# A nanobody against a recombinase domain-containing protein

The nanobody covers a largely helical surface of a recombinase domain-containing protein from Gammaproteobacteria, where a glycine-rich turn lies among aromatic side chains, near a basic patch.

Target sequence: MTRTEHQQHRQHVLNLVYPLVKAGWKIPSYQKAVNYLNAKEIRTARGNPWTRKRLFRFLQNAGYSGLWGLKQLDIAPEIASK

Starting nanobody: QVQLQESGGGLVQPGGSLRLSCAASGLSISRHAMSWYRQAPGKERELVATTISLPDIAQYADSVKGRFTISRDNAKNTVSLQMNSLKPEDTAVYYCNLRVESPDGAENYWGQGTQVTVSS

Backbone model:
């Protein structure tokens, strides 16, 4: 996977998770978000199924504190280049 | 033991400015959301501003956009709220919050609050 393909994949995952955290008045659990991604057959960059720890680490590496931090945004997130 | 200590509150005339500061100890604020909340008498506590470490993102309540600026200093383990063009409706106790998220939930830590009074 090229650097560009990796960044596009990370952005694609965020584009799926962001609407999920905005859809209701409560943030979903990590397990609910994980089940959503796996049911759509969206995998990690390495091709693995999501777990709660993998999703949390993904969000932290993308610069967000977690699902709550993502929910606070008024506009769709973009992957930080740094 | 995580502790948050606020400072910088006081009495100011309308149109004036104040800078609140929150010093955290017992835990690094890096990678965690830091926020300011406020509560006026008889009202619910409301989120005023929040900052998320990376990307460098701040979010604000509509009522304070353009007037308030949240900033963080990870090296000093502090977060600040610059409040400009203050109005009487900004009068409240302001609370610092540190939210530590995990895959299993979140822990919230609160400061004691600092009073901000905007009056002639």
């Amino acid at each position: 996977m090229t650097r560009t393909e990796h960044q596009q994949h990370r952005q694609h995952v965020l584009n799926l998770v962001y609407p999920l955290v905005k859809a209701g008045w409560k943030i979903p659990s990590y397990q609910k978000a994980v089940n959503y991604l796996n049911a759509k057959e969206i995998r990690t960059a390495r091709g693995n199924p999501w777990t709660r720890k993998r999703l949390f680490r993904f969000l932290q590496n993308a610069g967000y504190s977690g699902l709550w931090g993502l929910k606070q945004l008024d506009i769709a997130p973009e992957i930080a280049s740094k | 033991q995580v502790q948050l200590q606020e400072s910088g509150g006081g009495l100011v005339q309308p149109g004036g400015s104040l800078r609140l500061s929150c010093a955290a100890s017992g835990l690094s604020i890096s990678r965690h959301a830091m926020s300011w909340y406020r509560q006026a008498p008889g009202k619910e506590r409301e989120l005023v501003a929040t900052t998320i470490s990376l990307p460098d993102i701040a979010q604000y309540a509509d009522s304070v956009k353009g007037r308030f600026t949240i900033s963080r200093d990870n090296a000093k383990n502090t977060v600040s709220l610059q409040m400009n063009s203050l109005k009487p409706e900004d009068t409240a106790v302001y609370y610092c919050n540190l939210r530590v998220e995990s895959p299993d939930g979140a822990e919230n830590y609160w400061g004691q609050g600092t009073q901000v009074t905007v009056s002639s």

Every structure and binding outcome here is computed, and none comes from an experiment. Residues are numbered sequentially along each chain, not by an antibody scheme. Each candidate changes the binder and is compared with the parent sequence, the best design up to that point.

## I52V and P55K

In the binder's CDR2 loop, I52 rests against target Y64 and G69, and P55 against target G63 and Y64. What happens with I52V and P55K together?

Prediction: The candidate is predicted to bind more tightly and becomes the parent sequence. V52 touches only target G69. K55 keeps proline's contacts and hydrogen-bonds to the backbone of target G63 and E78. Unlike proline, lysine has a backbone NH to donate, which may help, though this pair does not separate the changes.

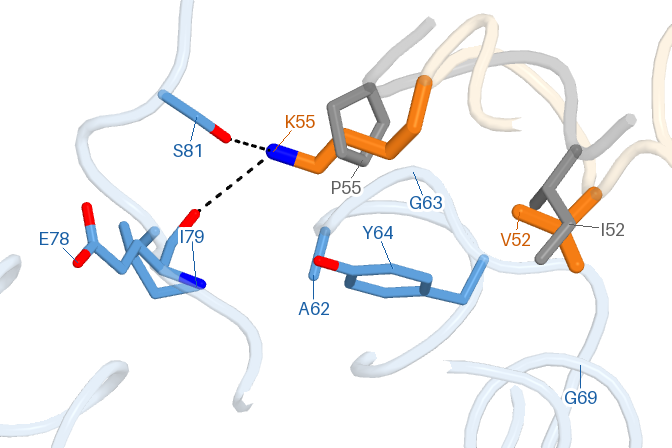
I52V and P55K near target G63, Y64, G69 and E78, with old side chains gray, new ones orange and target residues blue. Here and below, any dashes link polar atoms that lie close in one sampled model; some don't hold up in repeat predictions, and the text doesn't count them.

## V52W and S53T

Binder V52 touches target G69, while its neighbor S53 meets target Y64 and S65. How do V52W and S53T fare?

Prediction: This pair is predicted to bind much more weakly. W52 reaches target G69, Q72 and L73, and T53 hydrogen-bonds to the target G63 backbone, but binder K55 loses target Y64 and E78. Added bulk at either position may displace the loop.

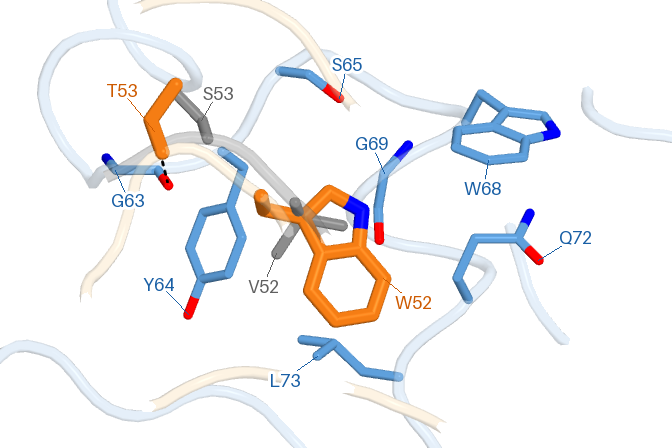
V52W and S53T beside target G63, Y64, G69, Q72 and L73.

## S53G

What does S53G do, removing the binder side chain that lies against target Y64 and S65?

Prediction: Much tighter binding is predicted, and S53G joins the parent sequence. G53 only grazes target G63, Y64 and S65, but binder T50 gains contact with target W68, and binder V52 with target Y64 and L73. Glycine's small size and backbone freedom probably let its neighbors settle closer.

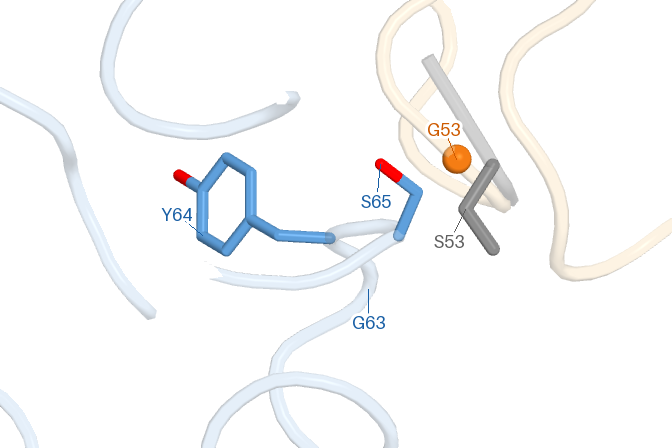
S53G beside target G63, Y64 and S65.

## G53F

Binder G53 makes only light contact with target G63, Y64 and S65. What if G53F puts a ring there?

Prediction: The candidate is predicted to bind far more weakly. F53 contacts target Q60, G63 and Y64, but binder V52 loses its hydrogen bonds to target S65 and its contact with target L73. The ring seems to prop the loop away.

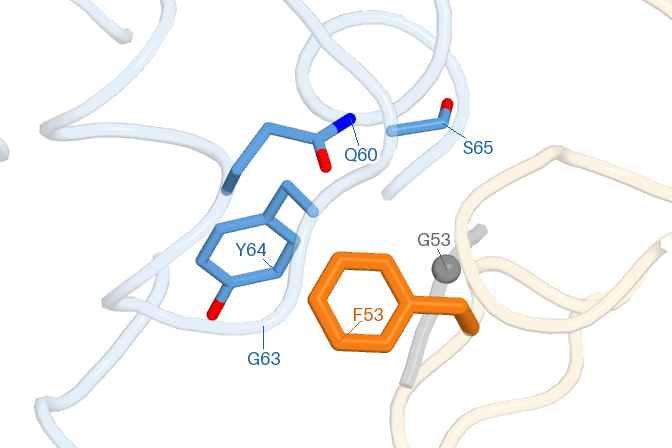
G53F near target Q60, G63, Y64 and S65.

## L54F

Binder L54, in CDR2, leans on target G63 and shares a backbone hydrogen bond with it. What follows from L54F?

Prediction: Modelled binding is much weaker. F54 keeps leucine's contacts, yet binder V52 and K55 both lose target Y64, and K55 loses its backbone bond to target G63. The larger side chain may shift the surrounding loop.

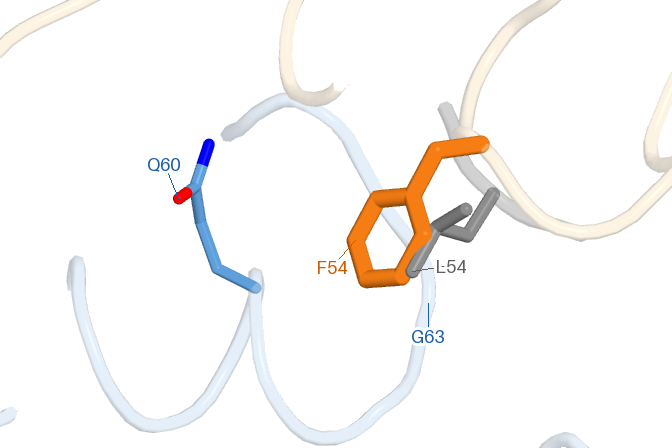
L54F beside target Q60 and G63.

## R31E

In CDR1, binder R31 brushes target Q60, N61, Y64 and S65. How does the charge reversal R31E affect binding?

Prediction: This version is predicted to bind far more weakly. The E31 backbone hydrogen-bonds to target Q60, while binder V52 and K55 lose target Y64, and binder D62 approaches the like-charged target D74. The nanobody may sit differently, though the local contacts do not explain why.

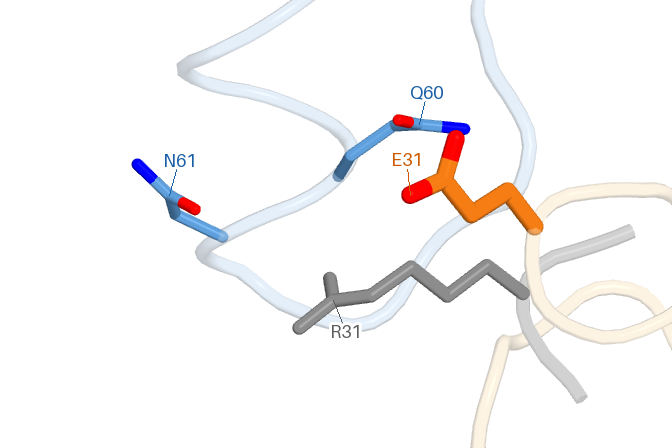
R31E near target Q60 and N61.

## R99Y

Binder R99, in CDR3, lies against target W68. What is the effect of R99Y?

Prediction: Predicted binding is about the same, so the parent sequence stays. Y99 also meets target W68, although binder E101 loses some contact with target S65 and G69. Arginine and tyrosine each offer a flat group that plausibly suits tryptophan.

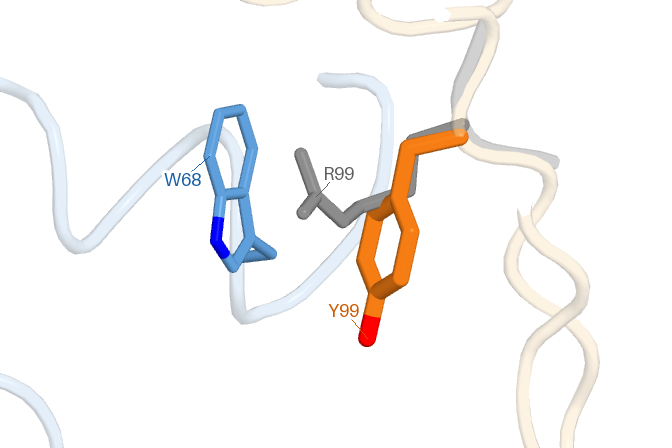
R99Y beside target W68.

## R31M and D104H

Binder R31 skims the target around Q60, and binder D104, in CDR3, forms a salt bridge with target R52. What do R31M and D104H do together?

Prediction: The candidate is predicted to bind about as tightly as the parent sequence, and neither change is kept. M31 settles against target Q60, while H104 scarcely reaches target R52. The salt bridge looks dispensable, unless the changes offset each other.

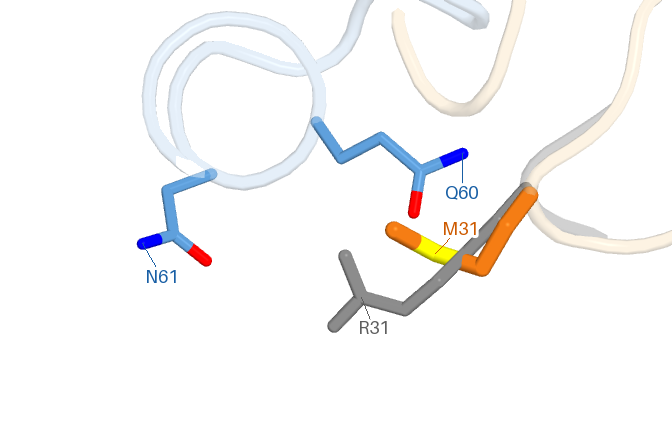
R31M near target Q60 and N61.

## D56Y and Q59V

In CDR2, binder D56 shares a backbone hydrogen bond with target K82, and binder Q59 contacts target Q72, L73 and D74. What comes of D56Y with Q59V?

Prediction: Computed binding hardly moves, and the pair is set aside. Y56 keeps the backbone bond and also rests on target K82, while V59 retains only target Q72. Both positions appear tolerant.

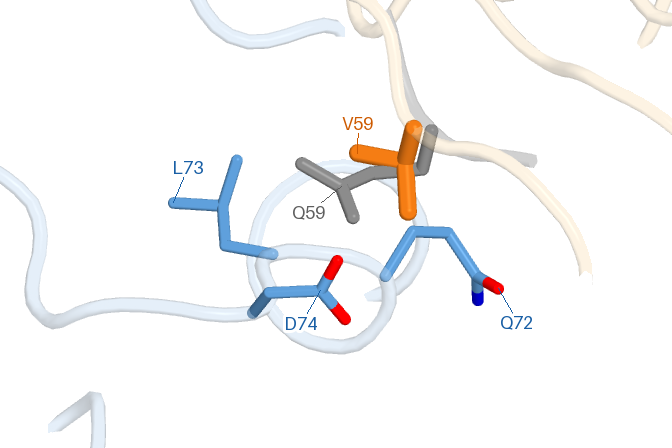
Q59V beside target Q72, L73 and D74.

## Q59S

Binder Q59 lies along target Q72, L73 and D74. What if Q59S alone shortens it?

Prediction: Similar affinity is expected, and glutamine stays. S59 touches target Q72 and hydrogen-bonds to its backbone. Either that bond compensates, or glutamine's wider contacts contribute little.

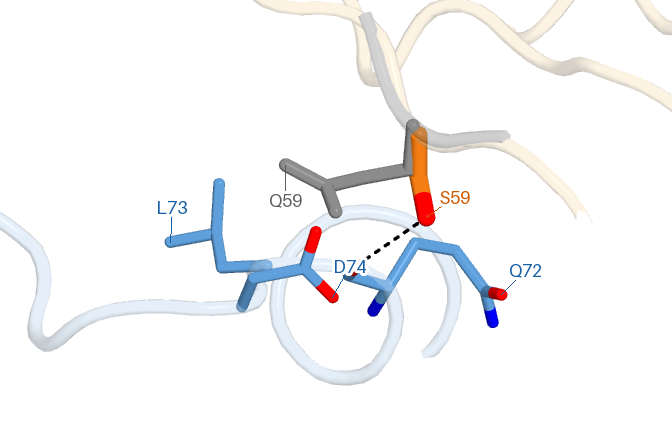
Q59S beside target Q72, L73 and D74.

## L54I

Binder L54 touches target G63 and bonds to its backbone. How does L54I, which moves the side chain's branch point, compare?

Prediction: The two are predicted to bind about equally, so leucine remains. I54 preserves the same contacts with target G63, suggesting that an aliphatic side chain of this size fits with either branching.

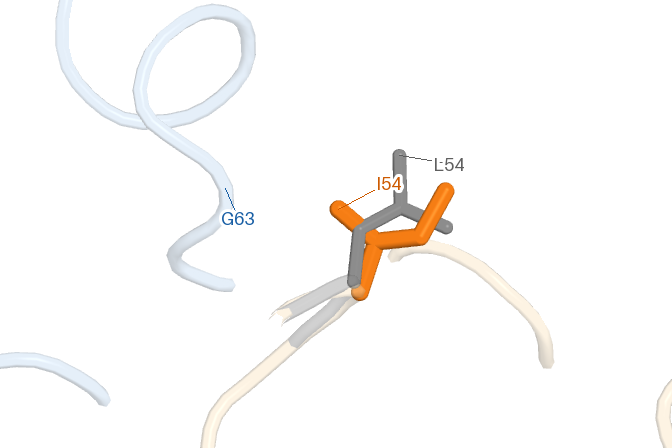
L54I beside target G63.

## S35G and G53Y

Binder S35, in CDR1, lightly touches target W68, as binder G53 does target G63, Y64 and S65. What results from S35G with G53Y?

Prediction: A large loss of affinity is predicted. G35 has no lasting target contact. Y53 meets target G63 and Y64, but binder V52 loses target Y64 and L73, and binder K55 its backbone bond to target G63. The resemblance to G53F suggests crowding, although S35G may contribute.

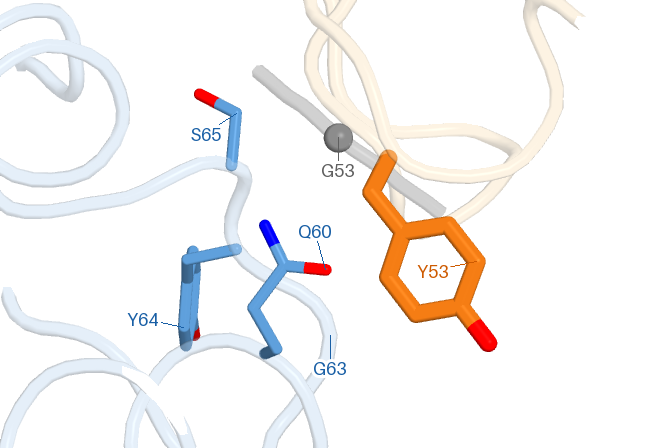
G53Y near target Q60, G63, Y64 and S65.

## L54N and D56N

Binder L54 and D56 make backbone hydrogen bonds to target G63 and K82 respectively, with the leucine also resting on its partner. What about L54N and D56N?

Prediction: The candidate is predicted to bind more weakly. N54 keeps only the backbone bond, N56 has no stable target contact, and binder K55 loses hydrogen bonds to target I79 and S81. Either change could be loosening the loop's hold on the target's C-terminal tail.

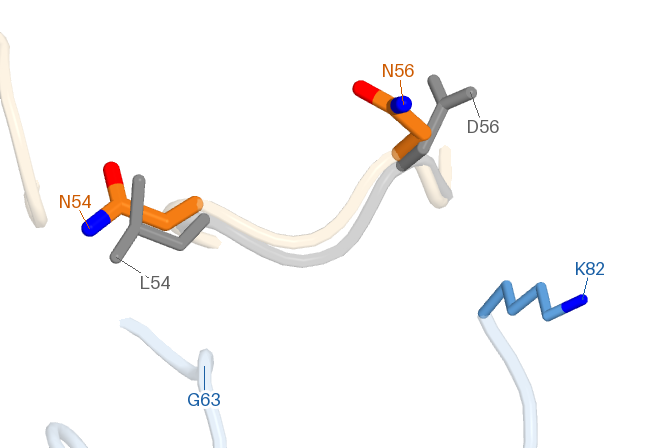
L54N and D56N with target G63 and K82.

## V52I

Binder V52 now contacts target Y64, G69 and L73, and its backbone hydrogen-bonds to target S65. What does V52I, restoring the starting residue, do here?

Prediction: With isoleucine, the nanobody is predicted to bind more weakly. I52 adds contact with target Q72 but lacks the bonds to target S65, and binder T50 loses target W68. Even an extra methylene may hold the backbones apart.

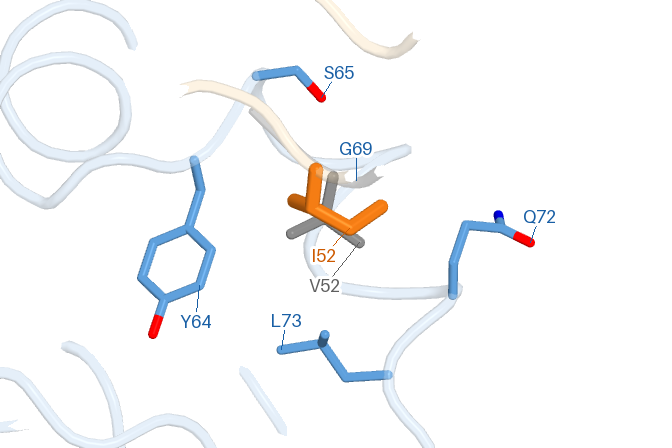
V52I among target Y64, S65, G69, Q72 and L73.

## P103R and D104S

In CDR3, binder P103 sits against target R52, K53 and F56. Its backbone hydrogen-bonds to that arginine, which also pairs with binder D104. How do P103R and D104S perform?

Prediction: Weaker binding is predicted. R103 touches the same residues without the hydrogen bond, and S104 only brushes target R52. Losing proline's rigidity or bringing positive charge to a basic patch could be responsible, but neither change is tested alone.

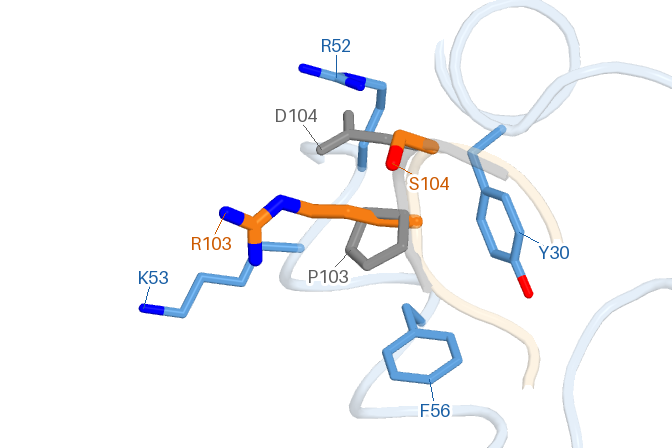
P103R and D104S near target Y30, R52, K53 and F56.

## E101D

Binder E101, in CDR3, hydrogen-bonds to target S65 and the backbone of target G66 through G69, at the start of a helix. What happens when E101D shortens it?

Prediction: Predicted affinity is essentially unchanged, and glutamate is retained. D101 gives up that network, instead hydrogen-bonding to target Y30 and touching target F56 and G66. These contacts may compensate, though they do not clearly explain so even an exchange.

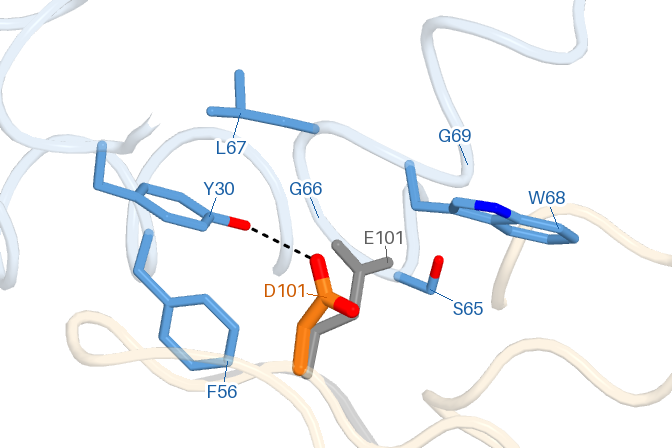
E101D with target Y30, F56 and S65 through G69.

## K55G

Binder K55 lies against target G63 and Y64 and hydrogen-bonds to target G63, E78, I79 and S81. What is the result of K55G?

Prediction: The candidate is predicted to bind much more weakly. G55 holds no steady contact with the target, and binder T50, V52 and L54 lose contacts too. Lysine probably ties the turn to the tail, its long stem meeting the former and its amine reaching backbone oxygens in the latter.

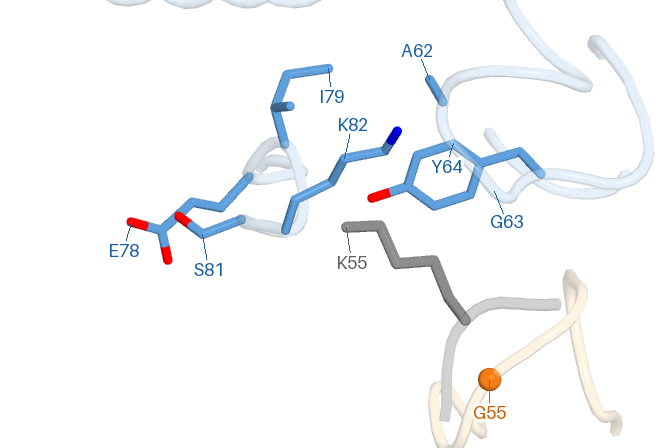
K55G near target G63, Y64, E78, I79 and S81.

## S102R

Binder S102, in CDR3, makes glancing contact with target Y30 and F56. What does S102R bring?

Prediction: Modelled binding stays about level, and the change is not adopted. R102 remains just as peripheral, while binder P103 and D104 lose their polar links to target R52. Those links seem to count for little.

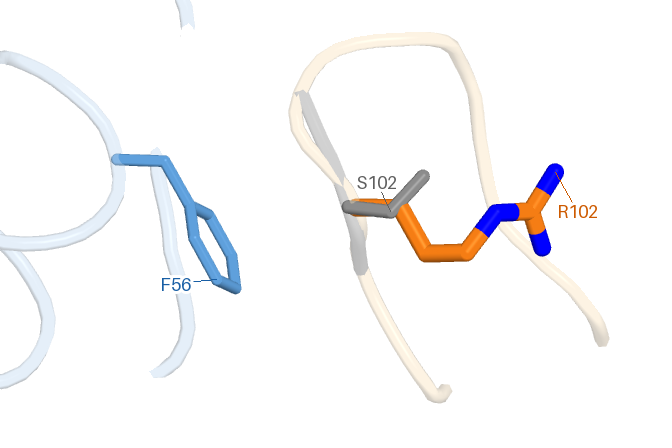
S102R near target F56.

## D56E

Binder D56 meets target K82 through a backbone hydrogen bond. How does D56E, a longer acid, compare?

Prediction: It is predicted to bind about as tightly, leaving the parent sequence in place. E56 keeps the bond and adds contact with target K82. As with tyrosine here, the extra contact appears to offer little.

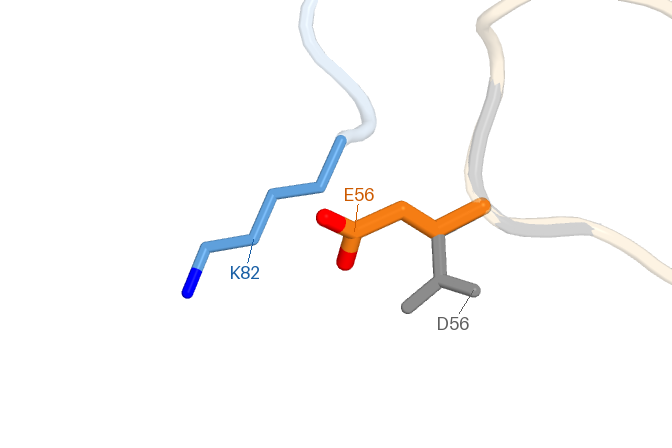
D56E beside target K82.

## What does this target want from a binder?

The best design carries I52V, S53G and P55K, and is predicted to bind far more tightly than the start, with a confidently modelled interface.

Final nanobody: QVQLQESGGGLVQPGGSLRLSCAASGLSISRHAMSWYRQAPGKERELVATTVGLKDIAQYADSVKGRFTISRDNAKNTVSLQMNSLKPEDTAVYYCNLRVESPDGAENYWGQGTQVTVSS

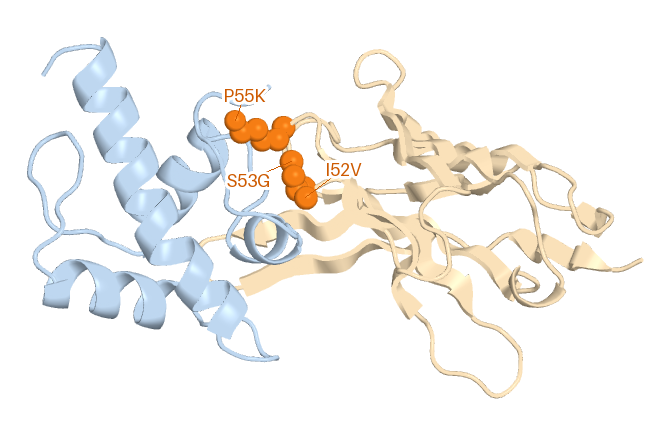
The final complex, with the target pale blue, the binder pale orange and side chains that differ from the start shown as orange spheres.

The predictions favor a CDR2 that lies close against target G63, Y64 and S65. In the binder, that means valine at 52, glycine at 53, leucine or isoleucine at 54, and lysine at 55 reaching the target's tail. They disfavor extra bulk at 52 and aromatic rings at 53 or 54: a larger residue can gain contacts of its own while the loop loses hydrogen bonds. Glycine at 55, glutamate at 31 and paired asparagines at 54 and 56 are also predicted to weaken binding.

In CDR3, the predictions accept arginine or tyrosine at 99 against target W68, and either acid at 101. They favor keeping binder P103 and D104 over the arginine and serine pair, although the salt bridge to target R52 appears optional. Binder positions 56, 59 and 102 accept some variety, with no predicted gain from the substitutions tried.